Nanobody substitutions against a Fundicoccus ignavus prepilin-type protein

The target is the prepilin-type N-terminal cleavage/methylation domain-containing protein of Fundicoccus ignavus.

Target sequence: MFTKPPNSKLGFTLYETLLTLLVSALIMHSMNMAVTSYHRVEETLRTDKFLEFQLFIKILSLELNAFESLEVSKGEIHLNSFSKSQKVIHANQKIYKTPGHQPYLYDVLDWQLTWSEPLLTVTVTFNNNQKFSATILTGD

Starting nanobody, numbered sequentially along the chain: EVQLQASGGGLVQAGGSLRLSCAASRSILFINERGWYRQAPGKQRELVASIDSRGSTNYPDSVKGRFAISRDNAENTVYLQMNSLKPEDTAVYYCNTKTSKGREFWGQGTQVTVSS

In silico complex, binder last:
């Protein structure tokens, strides 16, 4: 029978101290792993350009509805309607519509355009070397 | 400012062939249909051939089997191949483009004359 020793506090305190240190170390390690994982995920989401690209494609698709004709020439989209002539260009790491300097997309290294009626294919390469492509349908 | 330019007309003997071309100065957005129409003096303009955005073609019985419409989207051009021509095919041939937004673009027309 393991009854209480005369000075159980010394023996119990040593065991309790070692167990507490072990449990504390495990908790701190788990918390550190969780914090490290959270920071890696946050960095990935902050630098990812996918959502910006998708928004650009949606906006461009909607903007095309204001025009009657287009021409793709030398990396530019030339847009015409009855009353106006505008173009979408890449310059200074931006994609924007001019005249009027309406920005669509930032941090752009390059873009490529392919037009085959009724399909406009847009490929964008960002500063982080992410590359996305999408096709806009301009017809039924 | 989009201009449709029709060309390829002329004088041809009955039973001959011609190929008409219709070039757009720019790509037109939201095309529903492209087509060829003809108008003889004193008559109403009539459809000769049409092609929709999916590539489906339509011809009236008067030209079915003799005329063929085709397109080259990279060149913004529509063609009408006319075979086995008859004197009654003599007319001014016009190309047009219709958009889903109700806009219509018309070419100036090209004269086709078929002699016997």

All structures and binding outcomes here are computed predictions, not laboratory measurements.

How would predicted binding shift if the binder took on L29N? Its CDR1 residue Leu29 rests against the target's Phe67, Glu68, Ser69, Leu70 and Thr138, and pairs backbones with Glu68.

Prediction: It would likely weaken greatly. No reliable bound structure emerges, probably because a polar amide suits this partly hydrophobic patch poorly. The starting design remains the parent sequence.

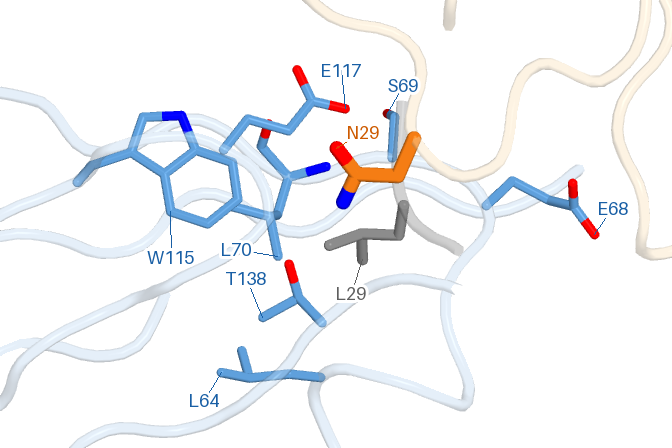
L29N near target Glu68, Leu70 and Thr138, with the old side chain gray, the new one orange and target residues blue. In every panel, a dashed line is a polar contact in that particular model; only those that persist from model to model count as bonds in the text.

Is F30W/E104D harmful or helpful to the complex? Binder Phe30 lies against target Leu64, Asn65 and Thr138, pairing backbones with Thr138, while Glu104 in CDR3 has no lasting contact.

Prediction: Helpful, and both substitutions enter the parent sequence. Trp30 keeps those contacts, reaches target Gly139 and hydrogen-bonds to the backbone of Leu64 and Phe67. Binder Leu29 now also touches target Trp115, while Asp104 stays unengaged. The larger indole, with its NH donor, is a plausible cause, though this step cannot separate the substitutions.

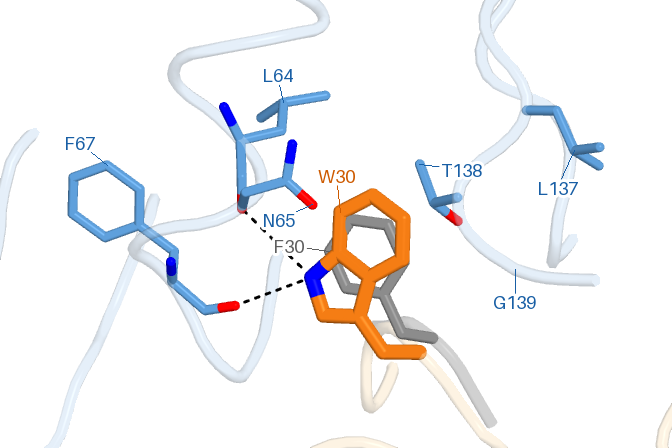
F30W beside target Leu64, Asn65, Phe67, Thr138 and Gly139.

In which direction does L29V/W30F shift predicted affinity? Binder Leu29 contacts the target's Phe67 to Leu70 stretch, Trp115 and Thr138, and Trp30 sits by Leu64 and Asn65 at a helix end.

Prediction: Steeply downward, with no dependable pose, so the pair is dropped. Phe30 is compatible with the starting complex, which casts suspicion on the shorter reach of Val29, but neither substitution is isolated.

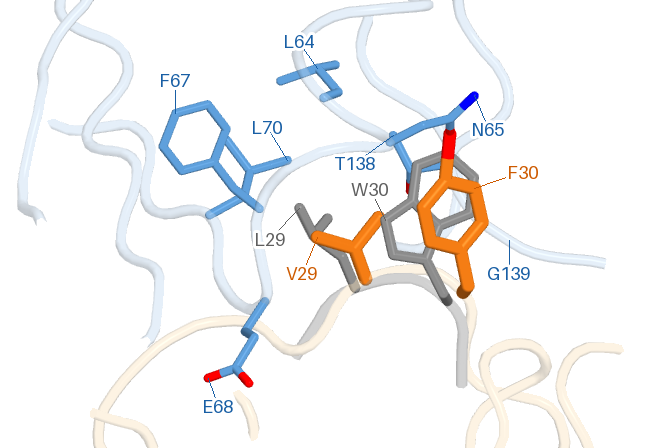
L29V/W30F with target Leu64, Asn65, Glu68, Leu70 and Thr138.

Is the binder predicted to bind better with W30Q? Its Trp30 covers target Leu64, Asn65, Thr138 and Gly139 and hydrogen-bonds to nearby target backbone.

Prediction: No, far worse, and Trp30 stays. The complex cannot be placed with confidence. Glutamine can also donate hydrogen bonds, so the missing ingredient is probably the broad aromatic surface.

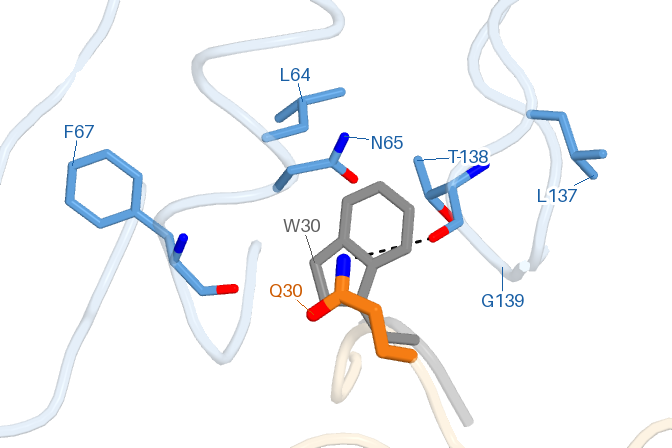
W30Q among target Leu64, Asn65, Phe67 and Thr138.

How would modelled binding respond to R103F? Arg103, in the binder's CDR3, forms a salt bridge with target Glu68.

Prediction: It would likely weaken sharply, so Arg103 is retained. Phe103 still touches Glu68, but an uncharged ring cannot balance a carboxylate. Charge pairing seems to matter more here than simple contact.

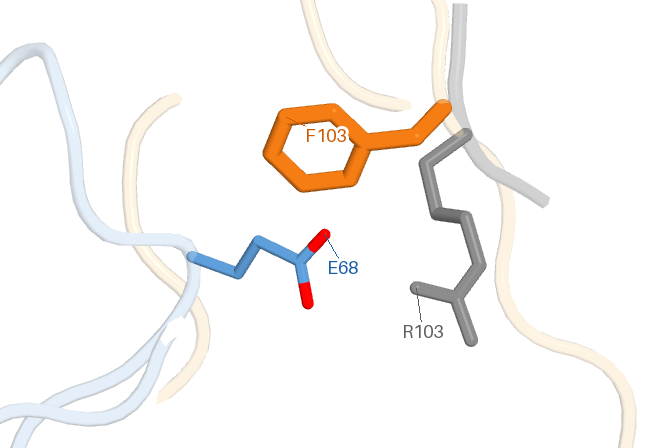
R103F next to target Glu68.

Is L29Y/S53N harmful or helpful? Binder Leu29 nestles among target Phe67, Leu70, Trp115 and their neighbors, and Ser53 in CDR2 hydrogen-bonds to target Asp140.

Prediction: Very harmful, and the parent sequence stands. No convincing binding mode appears. Tyrosine may be too bulky for the leucine site, although asparagine could also disturb the bond to Asp140.

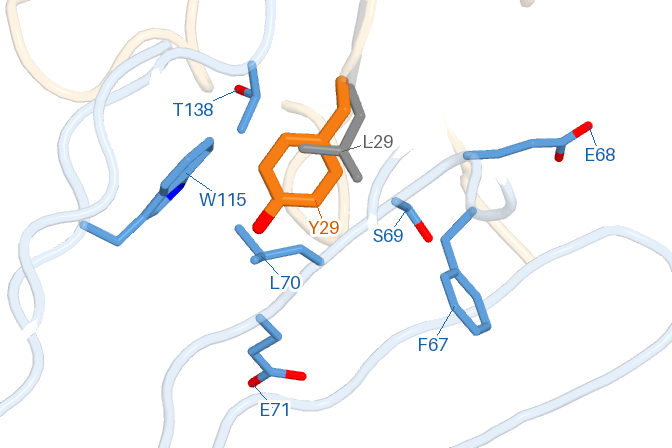
L29Y, overlaid on the earlier design's pose, with target Phe67, Glu68, Leu70 and Trp115.

Which way does R26G/R103T move computed affinity? Arg26 in the binder's CDR1 hydrogen-bonds to target Asn80, and Arg103 pairs its charge with target Glu68.

Prediction: Far downward, so both arginines remain. The modelled placement becomes unreliable. Each replacement removes a long, positive side chain and its polar interaction, and the loss cannot be divided between them.

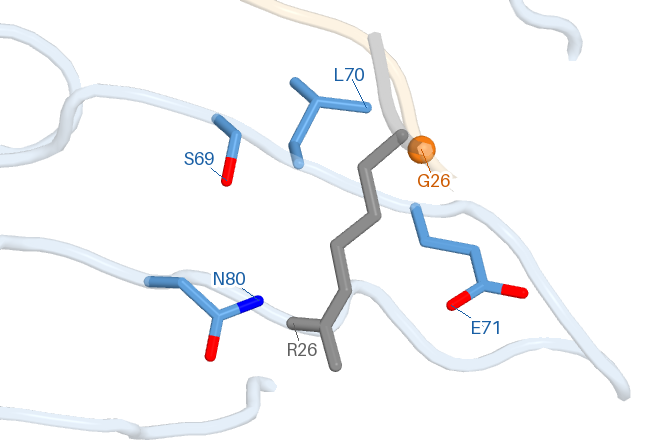
R26G near target Ser69, Leu70, Glu71 and Asn80.

With W30M, is the binder expected to bind better? The indole of its Trp30 lies between the target's helical Leu64 and Asn65 and the loop residues Thr138 and Gly139.

Prediction: No, much worse, and methionine is not kept. No trustworthy complex results. Since flexible, hydrophobic methionine fares poorly, as polar glutamine does, the site appears to prefer a large, flat ring.

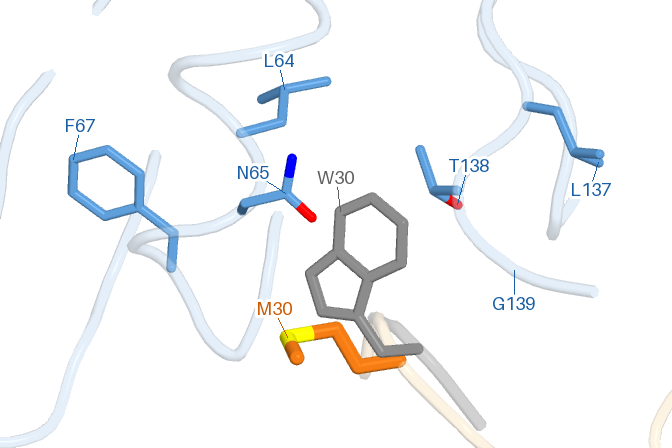
W30M, overlaid on the earlier design's pose, with target Leu64, Asn65, Phe67 and Thr138.

What would happen to predicted binding with R26Y? Binder Arg26 hydrogen-bonds to Asn80 on a target strand.

Prediction: It would likely weaken, leaving the parent sequence unchanged. Tyr26 leans on target Glu71 without bonding to Asn80, and binder Trp30 loses its hydrogen bond to the target's Leu64 backbone. A stiff ring probably cannot imitate arginine's flexible reach to polar partners.

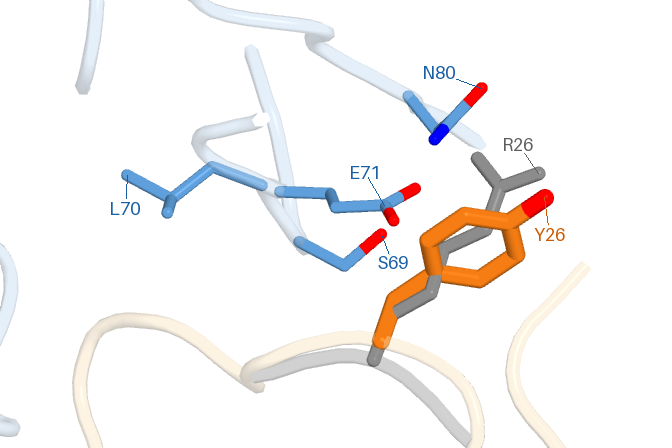
R26Y with target Ser69, Glu71 and Asn80.

Is S27G harmful or helpful to the complex? Ser27 in the binder's CDR1 pairs backbones with target Leu70, and both touches and hydrogen-bonds to target Trp115.

Prediction: Helpful, and Gly27 joins the parent sequence. The Leu70 pairing survives, and binder framework residue Asn76 takes over hydrogen bonding to Trp115. Binder Asn73 trades a hydrogen bond to the side chain of target Glu117 for a backbone-to-backbone one. Removing the serine side chain may let the loop and framework settle more comfortably.

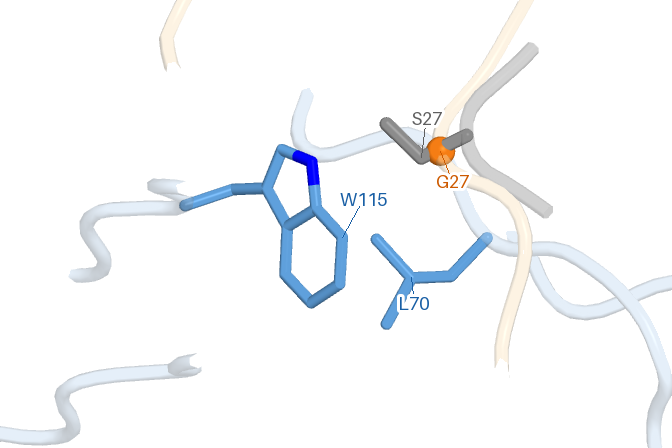
S27G beside target Leu70 and Trp115.

In which direction does L29Y/R54Y shift predicted affinity? Binder Leu29 sits against target Phe67 through Leu70, Trp115 and Thr138, whereas Arg54 in CDR2 only grazes target Asp140.

Prediction: Strongly downward, with no credible pose, and neither is adopted. Tyr29 has now accompanied a large drop with different partners, which suggests crowding at position 29, though it is not tried alone.

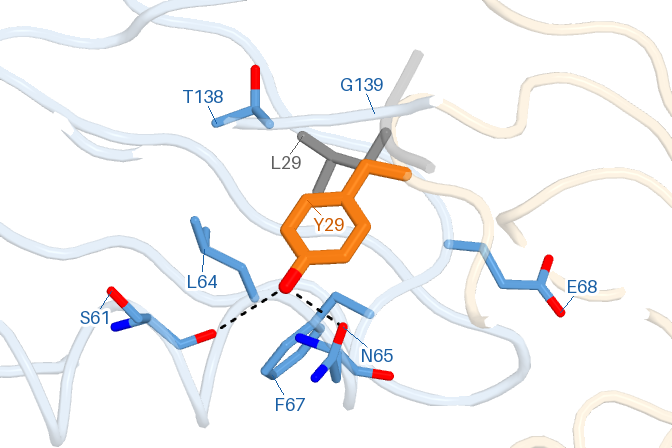
L29Y near target Leu64, Phe67, Glu68 and Thr138.

Is the binder predicted to bind better with R26H? In the current parent sequence, Arg26 runs along target Ser69, Leu70 and Glu71 and hydrogen-bonds to Asn80.

Prediction: No, worse, so Arg26 stays. His26 retains only the contact with Glu71. Shorter and mostly uncharged, histidine presumably cannot span this surface to reach Asn80.

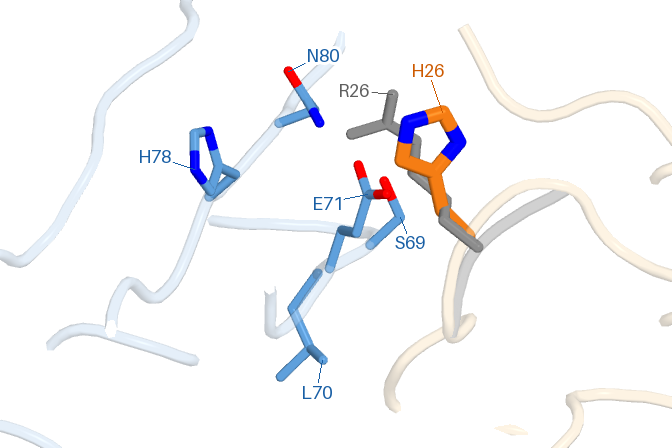
R26H among target Ser69, Leu70, Glu71 and Asn80.

How would modelled binding shift with R26Y now that the binder carries Gly27? Arg26 contacts target Ser69, Leu70 and Glu71, with a hydrogen bond to Asn80.

Prediction: It would likely weaken, and tyrosine is again set aside. Tyr26 touches only Glu71, and binder Trp30 again loses its bond to the target's Leu64 backbone. The neighboring glycine apparently does not make a ring a good stand-in for arginine.

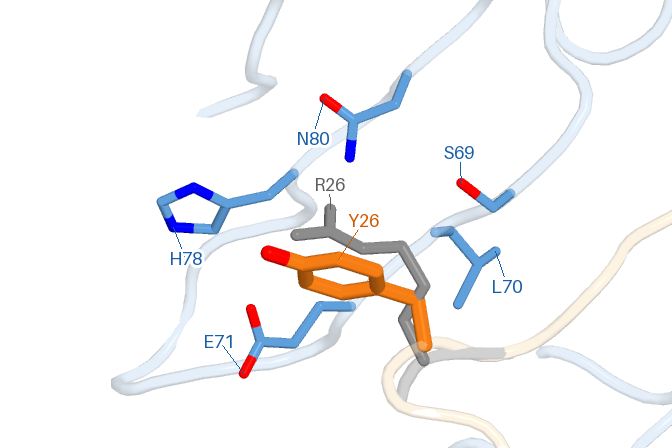
R26Y alongside target Ser69, Glu71, His78 and Asn80.

Is I31V harmful or helpful? Ile31, in the binder's CDR1, rests on the target's loop residue Glu117.

Prediction: Helpful, and Val31 is carried into the parent sequence. Valine is smaller by a methyl group and touches the same Glu117, so its contacts do not explain the gain.

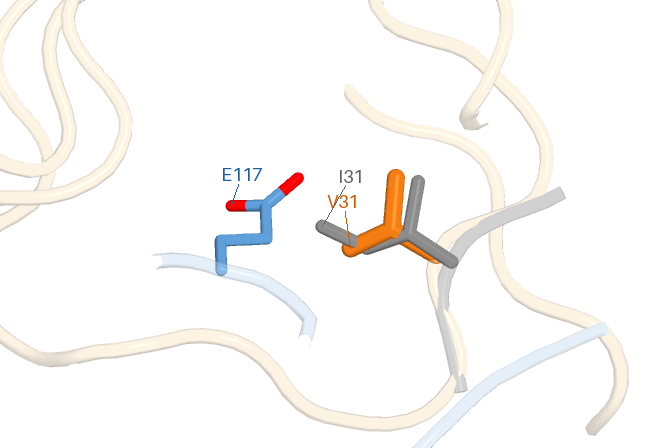
I31V next to target Glu117.

Which way does L29I move computed affinity? Binder Leu29 touches target Phe67, Glu68, Ser69, Leu70, Trp115 and Thr138, and pairs backbones with Glu68.

Prediction: Downward, so Leu29 is retained. Ile29 preserves the backbone pairing and most of the packing but loses Ser69. Isoleucine matches leucine in size and branches closer to the backbone, suggesting that the site is sensitive to shape as well as bulk and polarity.

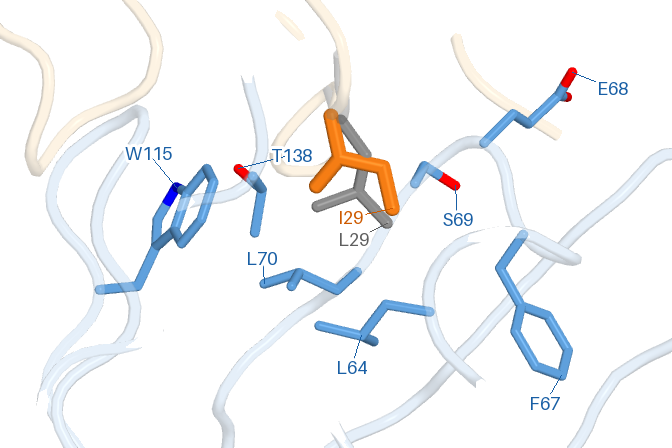
L29I among target Phe67, Glu68, Ser69, Leu70 and Trp115.

Is the binder expected to bind better with R26K/K101Y? Its Arg26 now forms a salt bridge with target Glu71, touches Leu70, and hydrogen-bonds to Ser69, Asn80 and the His78 backbone. Lys101 in CDR3 hydrogen-bonds to the backbone of target Asn65.

Prediction: No, far worse, and the pair is discarded. No well-defined complex forms. Lysine keeps the charge but lacks arginine's spread of donors, while tyrosine removes an amine from the target's helix end. Either or both could be responsible.

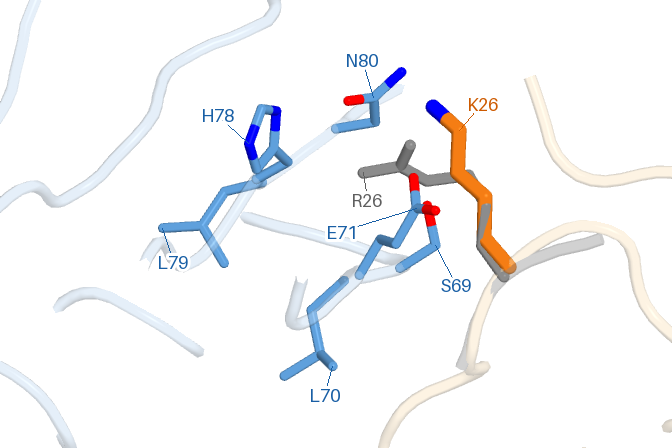
R26K, overlaid on the earlier design's pose, with target Ser69, Glu71, His78 and Asn80.

The best design overall carries S27G/F30W/I31V/E104D. It has a confidently modelled interface and is predicted to bind far better than the starting nanobody.

Final sequence: EVQLQASGGGLVQAGGSLRLSCAASRGILWVNERGWYRQAPGKQRELVASIDSRGSTNYPDSVKGRFAISRDNAENTVYLQMNSLKPEDTAVYYCNTKTSKGRDFWGQGTQVTVSS

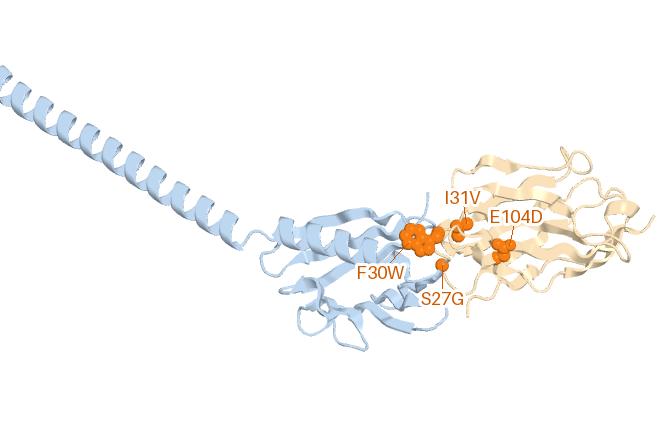
The whole final complex, with the target pale blue, the binder pale orange and side chains that differ from the start as orange spheres.

What does this target want from a binder? The predictions favor a CDR1 whose backbone pairs with target Leu70, Glu68 and Thr138 through binder positions 27, 29 and 30. They favor leucine at 29 for the patch around target Phe67, Leu70 and Trp115, and a large aromatic at 30, with tryptophan in the best design, beside target Leu64 and Asn65. Glycine is preferred to serine at 27, and valine to isoleucine at 31.

Around this core, the predictions favor binder Arg26 facing target Glu71 and Asn80, and Arg103 facing target Glu68. Binder Arg34 and Asn73 engage target Glu117, Asn76 meets Trp115, Lys101 meets Asn65 and Phe105 touches Glu68, but none of these is varied alone. The predictions argue against rings at 26 or 103, glutamine or methionine at 30, and polar or differently branched residues at 29. Valine and tyrosine at 29 also look unfavorable, though the evidence comes only from paired substitutions.